# Tuning a minibinder against a RidA family protein

A tryptophan, flanked by an isoleucine and a leucine from another helix, marks a hydrophobic patch on the surface of our target, a RidA/YER057c/UK114 family protein. The starting design, a 63-residue minibinder, laid two helices across this patch and its polar surroundings.

Target sequence: MNIQRMQTNDRLSGAVSFGELVFLSGQVPTNRSLDVAGQTIEVLAKIDSLLAEAGSDRNRLLSAQIWLKNIEQDFAAMNQEWINWLPQDCAPARATVEARLASGDVLVEIMVIAARAS

Starting binder: SNLSPREIRQLEQEIRALEAWARDDERQAAQARKDGDLEEAARLERRVARIELVIAGLEEMIQ

Backbone model:
Amino acid sequence: MNIQRMQTNDRLSGAVSFGELVFLSGQVPTNRSLDVAGQTIEVLAKIDSLLAEAGSDRNRLLSAQIWLKNIEQDFAAMNQEWINWLPQDCAPARATVEARLASGDVLVEIMVIAARAS
Amino acid sequence: SNLSPREIRQLEQEIRALEAWARDDERQAAQARKDGDLEEAARLERRVARIELVIAGLEEMIQ
């Protein structure tokens, strides 16, 4: 089984595949002026793009970790966009927690593990 | 803007993913209306509108 790395820089890879598993790095929005719903939509689109590059898709999620800057304020809006994005019967194992994120204007970060389609 | 060429390409890839998501939602909204599920159609149409706002914001960052 070979390790493949996608969107790699000096510190991390955007996606790493090992056999049938795909690991995405934590995704954060680029446009950080949006509210948490908008930031979540952008993050989920980044995840779609990386999954597609890795030969996967949102039907194949296995695990998700979600970090929120302000969980009490933002959980409901984030969770609504997450639910809207998921295909029927495809919810992964998930944890959602509060954390101080790398930049003060980042409201959400999402990291997923998925299965490759082939 | 102060974006590098790599950053611009990554934003363009992100916009394409959002466009694909919006097109899929539009297709599903049309099917939901055909099926008489007007609540689902309205939900999908509101999501398309929000996705388009996200796209517009990213496009402005590239310019």
């Amino acid at each position: 089984m070979n390790i493949q790395r996608m969107q790699t820089n000096d510190r991390l890879s955007g996606a790493v595949s090992f056999g049938e598993l795909v690991f995405l790095s934590g995704q954060v929005p680029t446009n950080r002026s949006l509210d948490v719903a908008g930031q979540t939509i952008e993050v989920l689109a980044k995840i779609d793009s990386l999954l597609a590059e890795a030969g996967s898709d949102r039907n194949r999620l296995l695990s998700a970790q979600i970090w929120l800057k302000n969980i009490e304020q933002d959980f409901a809006a984030m969770n609504q966009e997450w639910i809207n994005w998921l295909p029927q019967d495809c919810a992964p194992a998930r944890a959602t927690v509060e954390a101080r994120l790398a930049s003060g204007d980042v409201l959400v970060e999402i990291m997923v593990i998925a299965a490759r389609a082939s | 803007s102060n974006l590098s060429p790599r950053e611009i390409r990554q934003l363009e890839q992100e916009i394409r993913a959002l466009e694909a998501w919006a097109r899929d939602d539009e297709r599903q909204a049309a099917q939901a209306r055909k099926d008489g599920d007007l609540e689902e159609a309205a939900r999908l149409e509101r999501r398309v509108a929000r996705i388009e706002l996200v796209i517009a914001g990213l496009e402005e960052m590239i310019q």

Every structure and every verdict on binding here came from computation, not measurement. A script chose the mutations, making each on the best design so far, called the parent.

## 1. Gln13 to Gly

The binder's Gln13, in its first helix, only grazed the target's Gln7 and Ser49. With glycine introduced, predicted affinity held steady. Gly13 kept a faint contact with Ser49, so the glutamine had probably contributed little. The mutation was not kept.

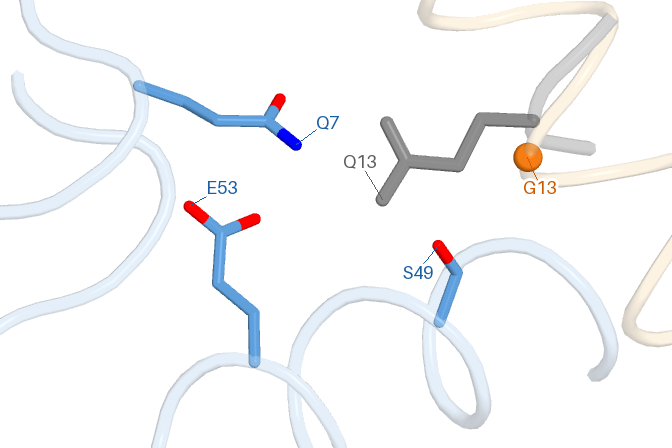
Gln13 to Gly, with the old side chain in gray, the new residue in orange, and target residues Gln7, Ser49 and Glu53 in blue. These views use one predicted model apiece and draw its polar contacts as dashes; the text follows the consensus of the predictions, so the two can differ.

## 2. Glu14 to Pro

Next along the helix, the binder's Glu14 lay against the target's Lys46 and Glu42, close to the latter's negative charge. As a result of the change to proline, a great deal of predicted affinity was gained.

Pro14 rested on the target's Lys46 and Ser49. Elsewhere, binder Leu3 reached target Thr30, while binder Arg47 lost a hydrogen bond to the backbone of target Asn84. Relief of charge repulsion probably helped, as may the fit of proline's compact ring. This design became the parent.

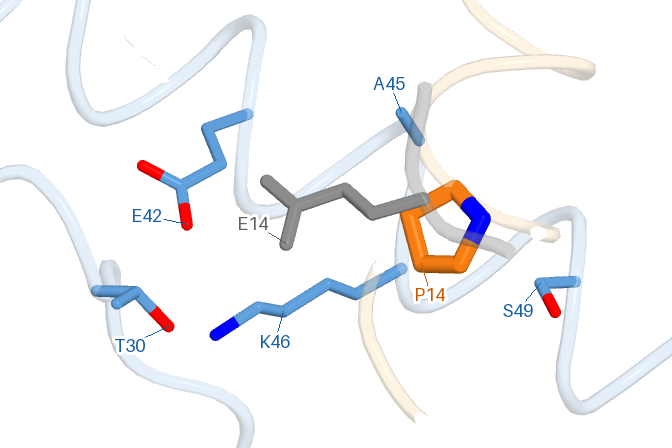
Glu14 to Pro, with target residues Glu42, Ala45, Lys46 and Ser49.

## 3. Gln13 to Gly

Glycine was tried again in the new parent, where Gln13 just brushed the target's Ser49. The variant looked like a better binder in the prediction. Gly13 made the same marginal contact, so the contacts do not explain the gain. Perhaps a flexible residue helped the helix accommodate the neighboring proline. Gly13 was carried forward with Pro14.

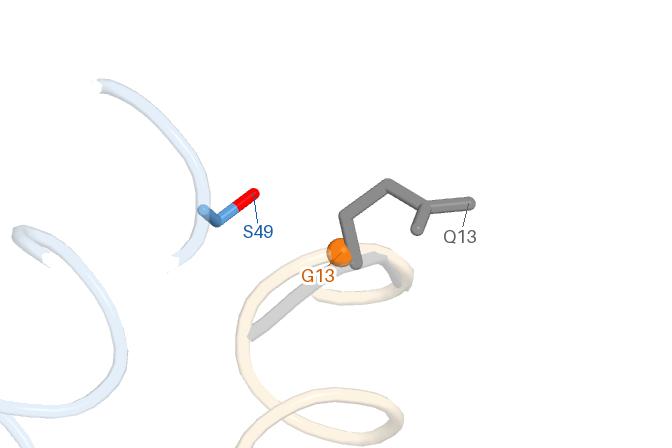
Gln13 to Gly, beside the target's Ser49.

## 4. Leu18 to Trp

The binder's Leu18 sat on the target's Ile41 and Ala45. Relative to the parent, tryptophan greatly weakened the predicted association. The binder could not be placed reliably on the target, leaving no new contacts to interpret. The bulky indole may simply have had no room, and Leu18 stayed.

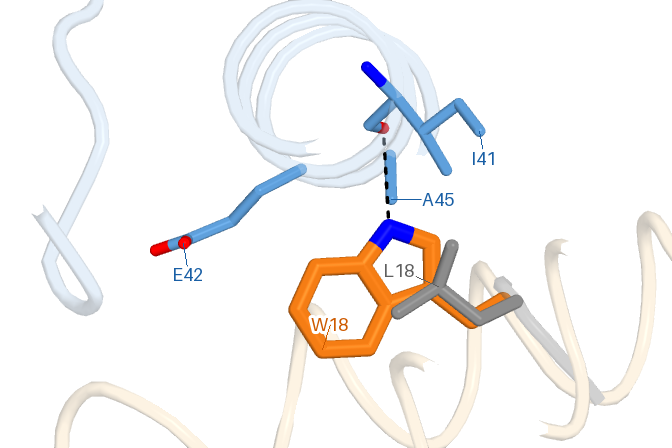
Leu18 to Trp, with target residues Ile41, Glu42 and Ala45.

## 5. Arg50 to Trp

In the parent's second helix, Arg50 touched the target's Ile41 and formed a salt bridge with its Glu81. With tryptophan engineered in, the binder was predicted to be a looser partner.

Trp50 met the target's Gly38 and Ile41, but the salt bridge was gone, and binder Val54 lost touch with target Leu34 and Gly38. The added hydrophobic surface apparently could not repay those losses. Arg50 was retained.

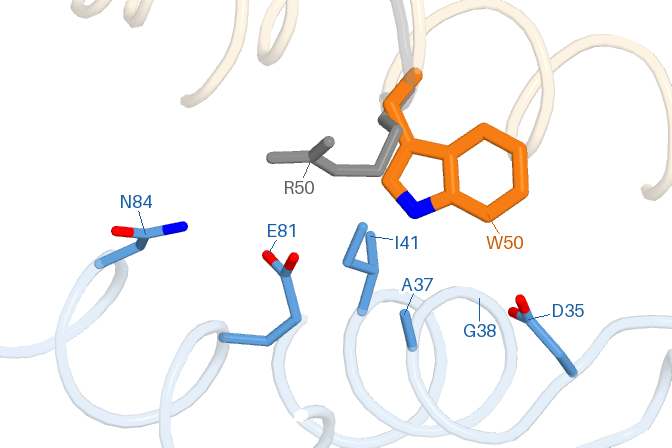
Arg50 to Trp, with target residues including Gly38, Ile41 and Glu81.

## 6. Pro14 to Val

The parent's Pro14 nestled against the target's Ala45, Lys46 and Ser49. On this prediction, valine would make binding weaker.

Val14 kept Ala45 and Lys46 but missed Ser49. Binder Arg47 regained its bond to the backbone of target Asn84, while binder Leu3 and Leu18 parted from target Thr30 and Ile41, respectively. Such scattered changes suggest that proline influenced how the whole helix sat. The parent stood.

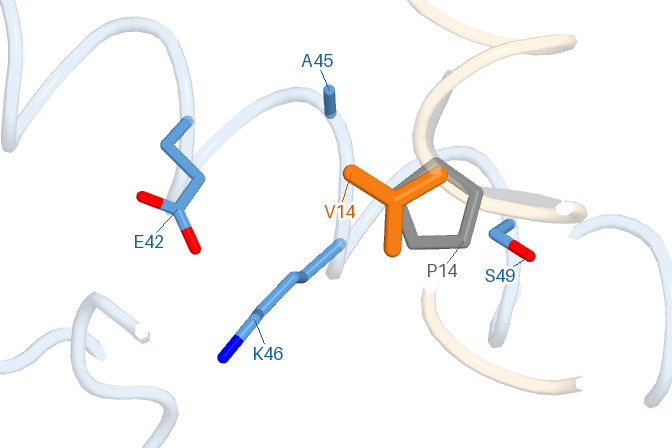
Pro14 to Val, with target residues Glu42, Ala45, Lys46 and Ser49.

## 7. Pro14 to Gln

Glutamine then replaced the same proline, with its contacts to the target's Ala45, Lys46 and Ser49. With this mutation introduced, computed affinity fell sharply.

Gln14 touched only Lys46. Binder Leu3 and Leu11 both left target Thr30, and Leu18 left target Ile41, although binder Arg43 gained a hydrogen bond to target Asn84. Glutamine resembles glutamate without the charge, so proline's advantage probably involved its shape as well as its neutrality. Pro14 stayed.

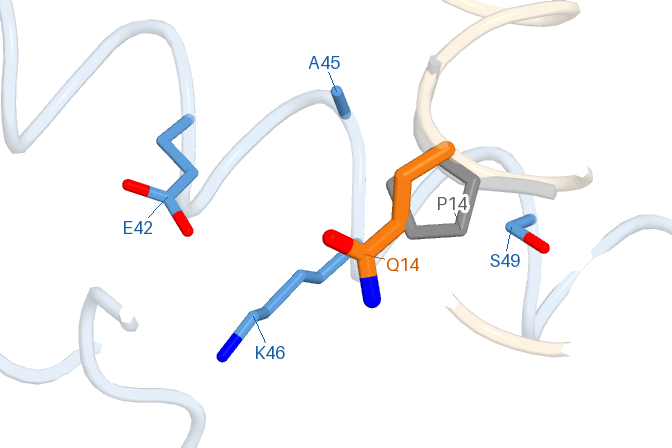
Pro14 to Gln, with target residues Glu42, Ala45, Lys46 and Ser49.

## 8. Arg47 to Leu

Arg47, in the binder's second helix, leaned on the target's Asn84 and hydrogen-bonded to it. The switch to leucine brought a gain in predicted affinity.

Leu47 still lay against Asn84, and the binder's Arg43 now supplied a hydrogen bond to that residue, while Pro14 slipped off target Ala45. An uncharged, helix-friendly side chain may suit a position flanked by the binder's Arg43 and Arg50. This design became the parent.

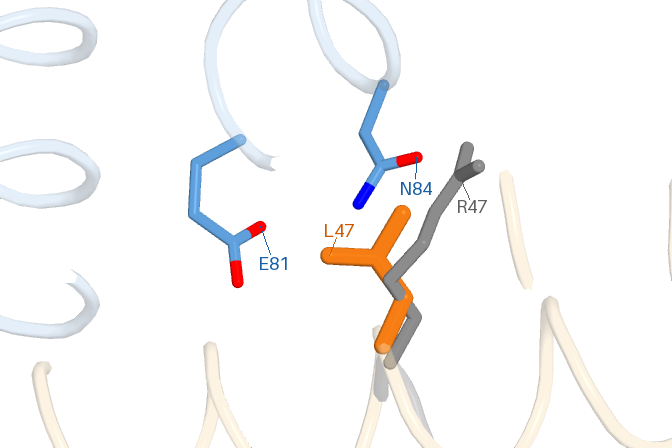
Arg47 to Leu, with target residues Glu81 and Asn84.

## 9. Ala17 to Trp

The binder's small Ala17 touched the target's Ala45. In the model, the tryptophan variant looked like neither a better nor a worse binder than the parent.

Trp17 spread over the target's Asp48, Ser49 and Ala52. Binder Gln10 met target Gln7 and hydrogen-bonded to it, and Pro14 regained target Ala45. There seemed to be room for the ring, but the extra contacts brought no clear benefit, and Ala17 stayed.

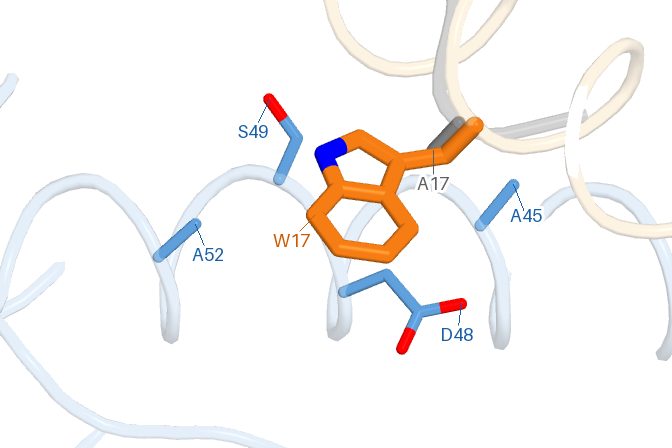
Ala17 to Trp, with target residues Ala45, Asp48, Ser49 and Ala52.

## 10. Gln10 to Glu

Gln10, early in the binder's first helix, only skimmed the target's Gln7. Relative to the parent, glutamate did not appreciably alter the predicted association. Glu10 was equally peripheral, probably too exposed for its charge to matter. The parent was unchanged.

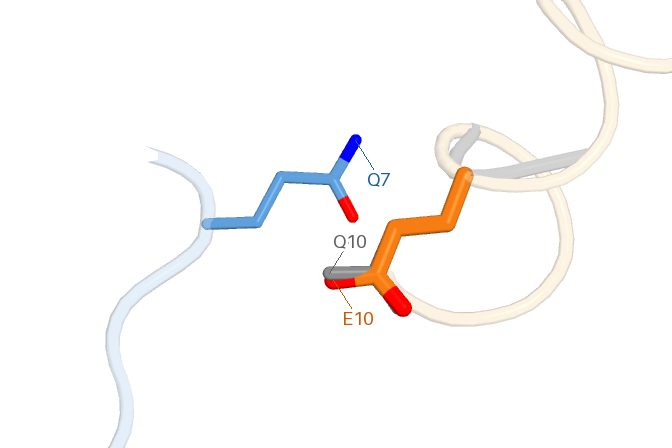
Gln10 to Glu, beside the target's Gln7.

## 11. Leu47 to Lys

The binder's Leu47 rested against the target's Asn84. With lysine in its place, the target was expected to find the binder a looser partner. Lys47 also touched Asn84, so the contacts offer no explanation. Both lysine and arginine trailed leucine, however, suggesting that positive charge was unwelcome here. Leu47 was kept.

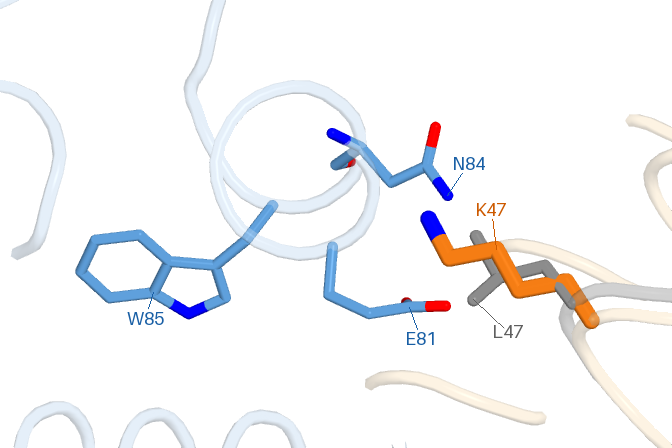
Leu47 to Lys, with target residues Glu81, Asn84 and Trp85.

## 12. Arg43 to Lys

One turn away, the binder's Arg43 donated a hydrogen bond to the target's Asn84. With lysine introduced, modelled affinity stayed about level. Lys43 lost the bond and hardly reached Asn84, which implies that the bond was worth little, as is common where water competes. The parent kept its arginine.

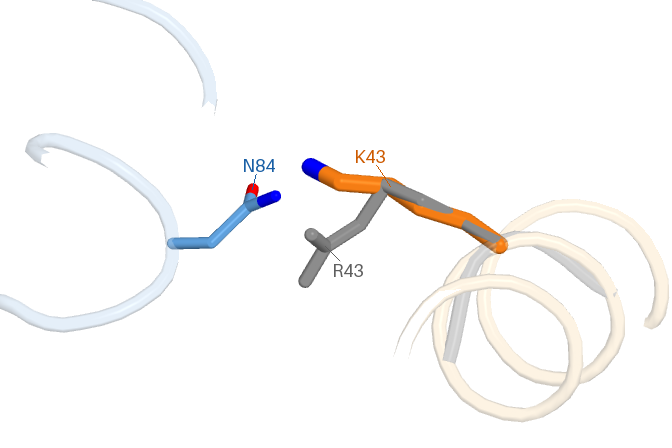
Arg43 to Lys, beside the target's Asn84.

## 13. Trp21 to Ile

Trp21, in the binder's first helix, covered the target's hydrophobic patch of Ile41, Leu44 and Trp85. As a result of the mutation to isoleucine, much predicted affinity was lost.

Ile21 made only glancing contact with the target's Asp48 and Arg58. New contacts from binder Gln10 to target Gln7 and from Pro14 to target Ala45 did not compensate. Though hydrophobic, isoleucine was probably too short to span the patch as the broad indole had. Trp21 stayed.

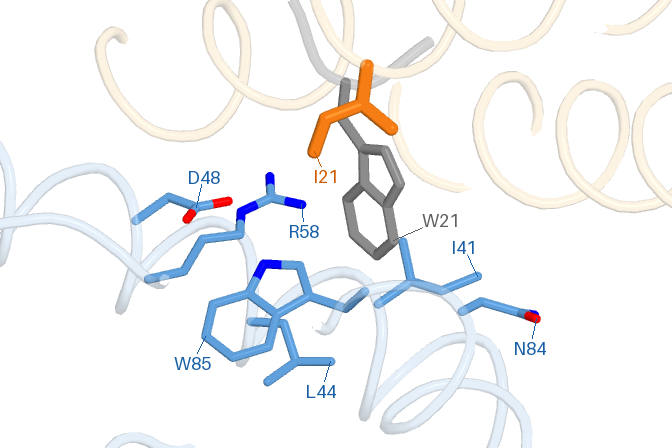
Trp21 to Ile, with target residues Ile41, Leu44, Asp48, Arg58 and Trp85.

## 14. Ala17 to Thr

Threonine took the place of the binder's Ala17, which sat against the target's Ala45. This variant looked like a worse binder than the parent in the prediction.

Thr17 touched the target's Ala45 and Asp48. Binder Pro14 and Trp21 also picked up Ala45, and Gln10 met target Gln7. But Leu18 and Trp21 both lost target Ile41, and binder Arg6 lost its hydrogen bond to the backbone of target Thr8. Since tryptophan was tolerated, size alone is an unlikely cause. Threonine branches next to the backbone, which may have nudged the helix out of position. The mutation was dropped.

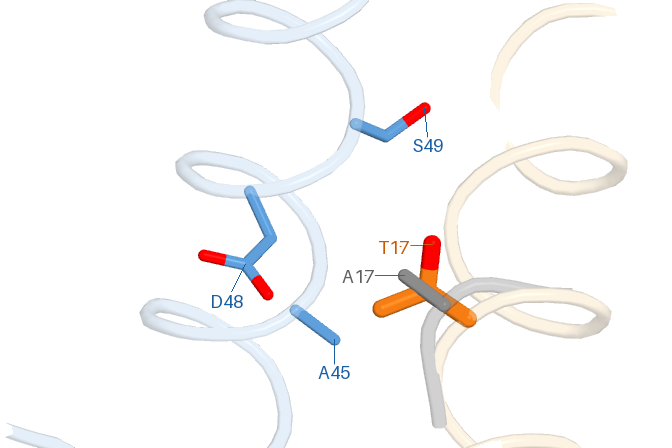
Ala17 to Thr, with target residues Ala45, Asp48 and Ser49.

## 15. Leu18 to Ile

The binder's Leu18, in contact with the target's Ile41 and Ala45, was exchanged for its isomer. On this prediction, isoleucine would weaken binding.

Ile18 kept both partners, and binder Ile51 also reached Ile41. Meanwhile, binder Ala17 moved from target Ala45 to Ser49, and Arg6 lost its bond to target Thr8. Branching near the backbone may again have shifted the helix. Leu18 remained.

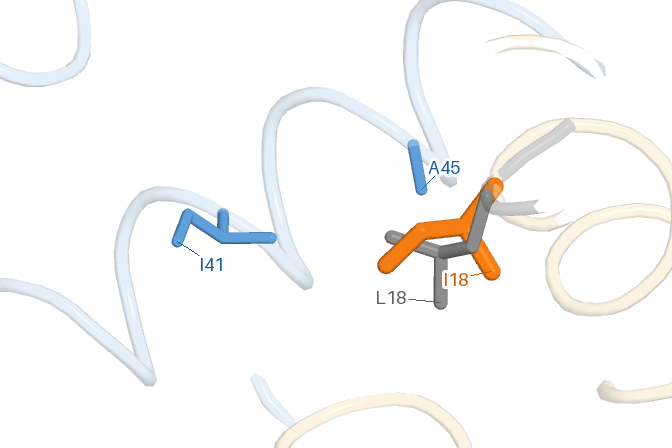
Leu18 to Ile, with target residues Ile41 and Ala45.

## 16. Gln10 to Leu

The binder's Gln10 lay at the very edge of contact with the target's Gln7. With leucine engineered in, the binder was predicted to be an essentially unchanged partner. Leu10 settled more fully against Gln7, but a nonpolar contact on this polar rim apparently added little. It was not adopted.

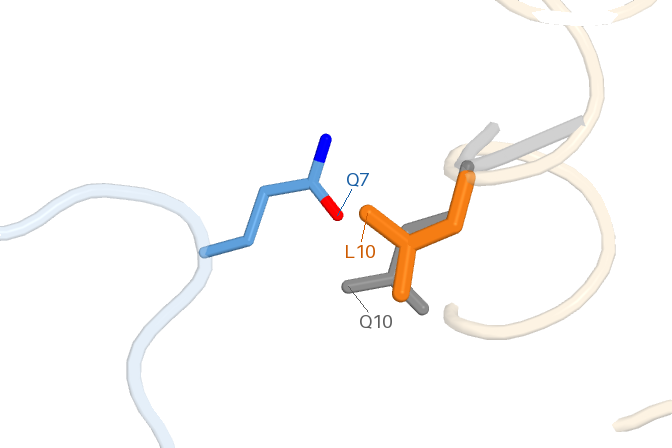
Gln10 to Leu, beside the target's Gln7.

## What this target wants

The best design was the eighth, which combined Gln13 to Gly, Glu14 to Pro and Arg47 to Leu. It was predicted to bind far better than the start, with a confidently modelled interface.

Final binder: SNLSPREIRQLEGPIRALEAWARDDERQAAQARKDGDLEEAARLERLVARIELVIAGLEEMIQ

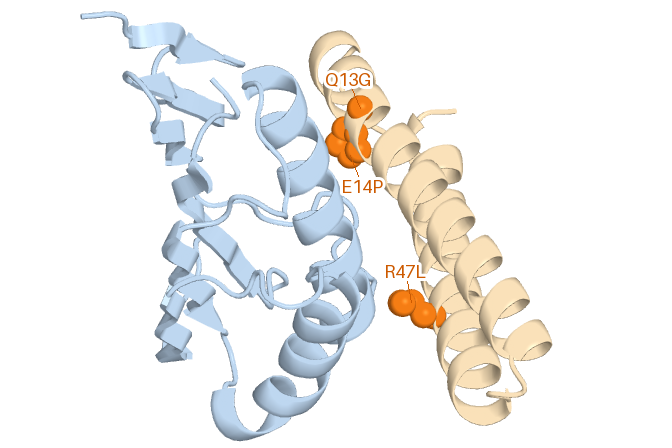
The final complex, with the target in pale blue, the binder in pale orange, and side chains that differ from the start as orange spheres.

The predictions favor a hydrophobic core of the right shape: a broad aromatic at binder position 21, over the target's Ile41, Leu44 and Trp85, and leucine at 18, against its Ile41 and Ala45. They favor proline at 14, facing the target's Lys46 and Ser49, with glycine at 13 helping once that proline is present. On the second helix, they prefer leucine at 47, beside the target's Asn84, and arginine at 50, paired with its Glu81. The binder's Leu3, Arg6, Leu11, Val54, Leu58 and Met61 extended the interface but were never mutated.

The same predictions argue against an acid near the target's Glu42, valine or glutamine at binder position 14, positive charge at 47, tryptophan at 18 or 50, and side chains that branch next to the backbone at 17, 18 or 21. Positions 10 and 43 tolerated what was tried, and 17 accepted tryptophan as readily as alanine, so these look like the places with some freedom.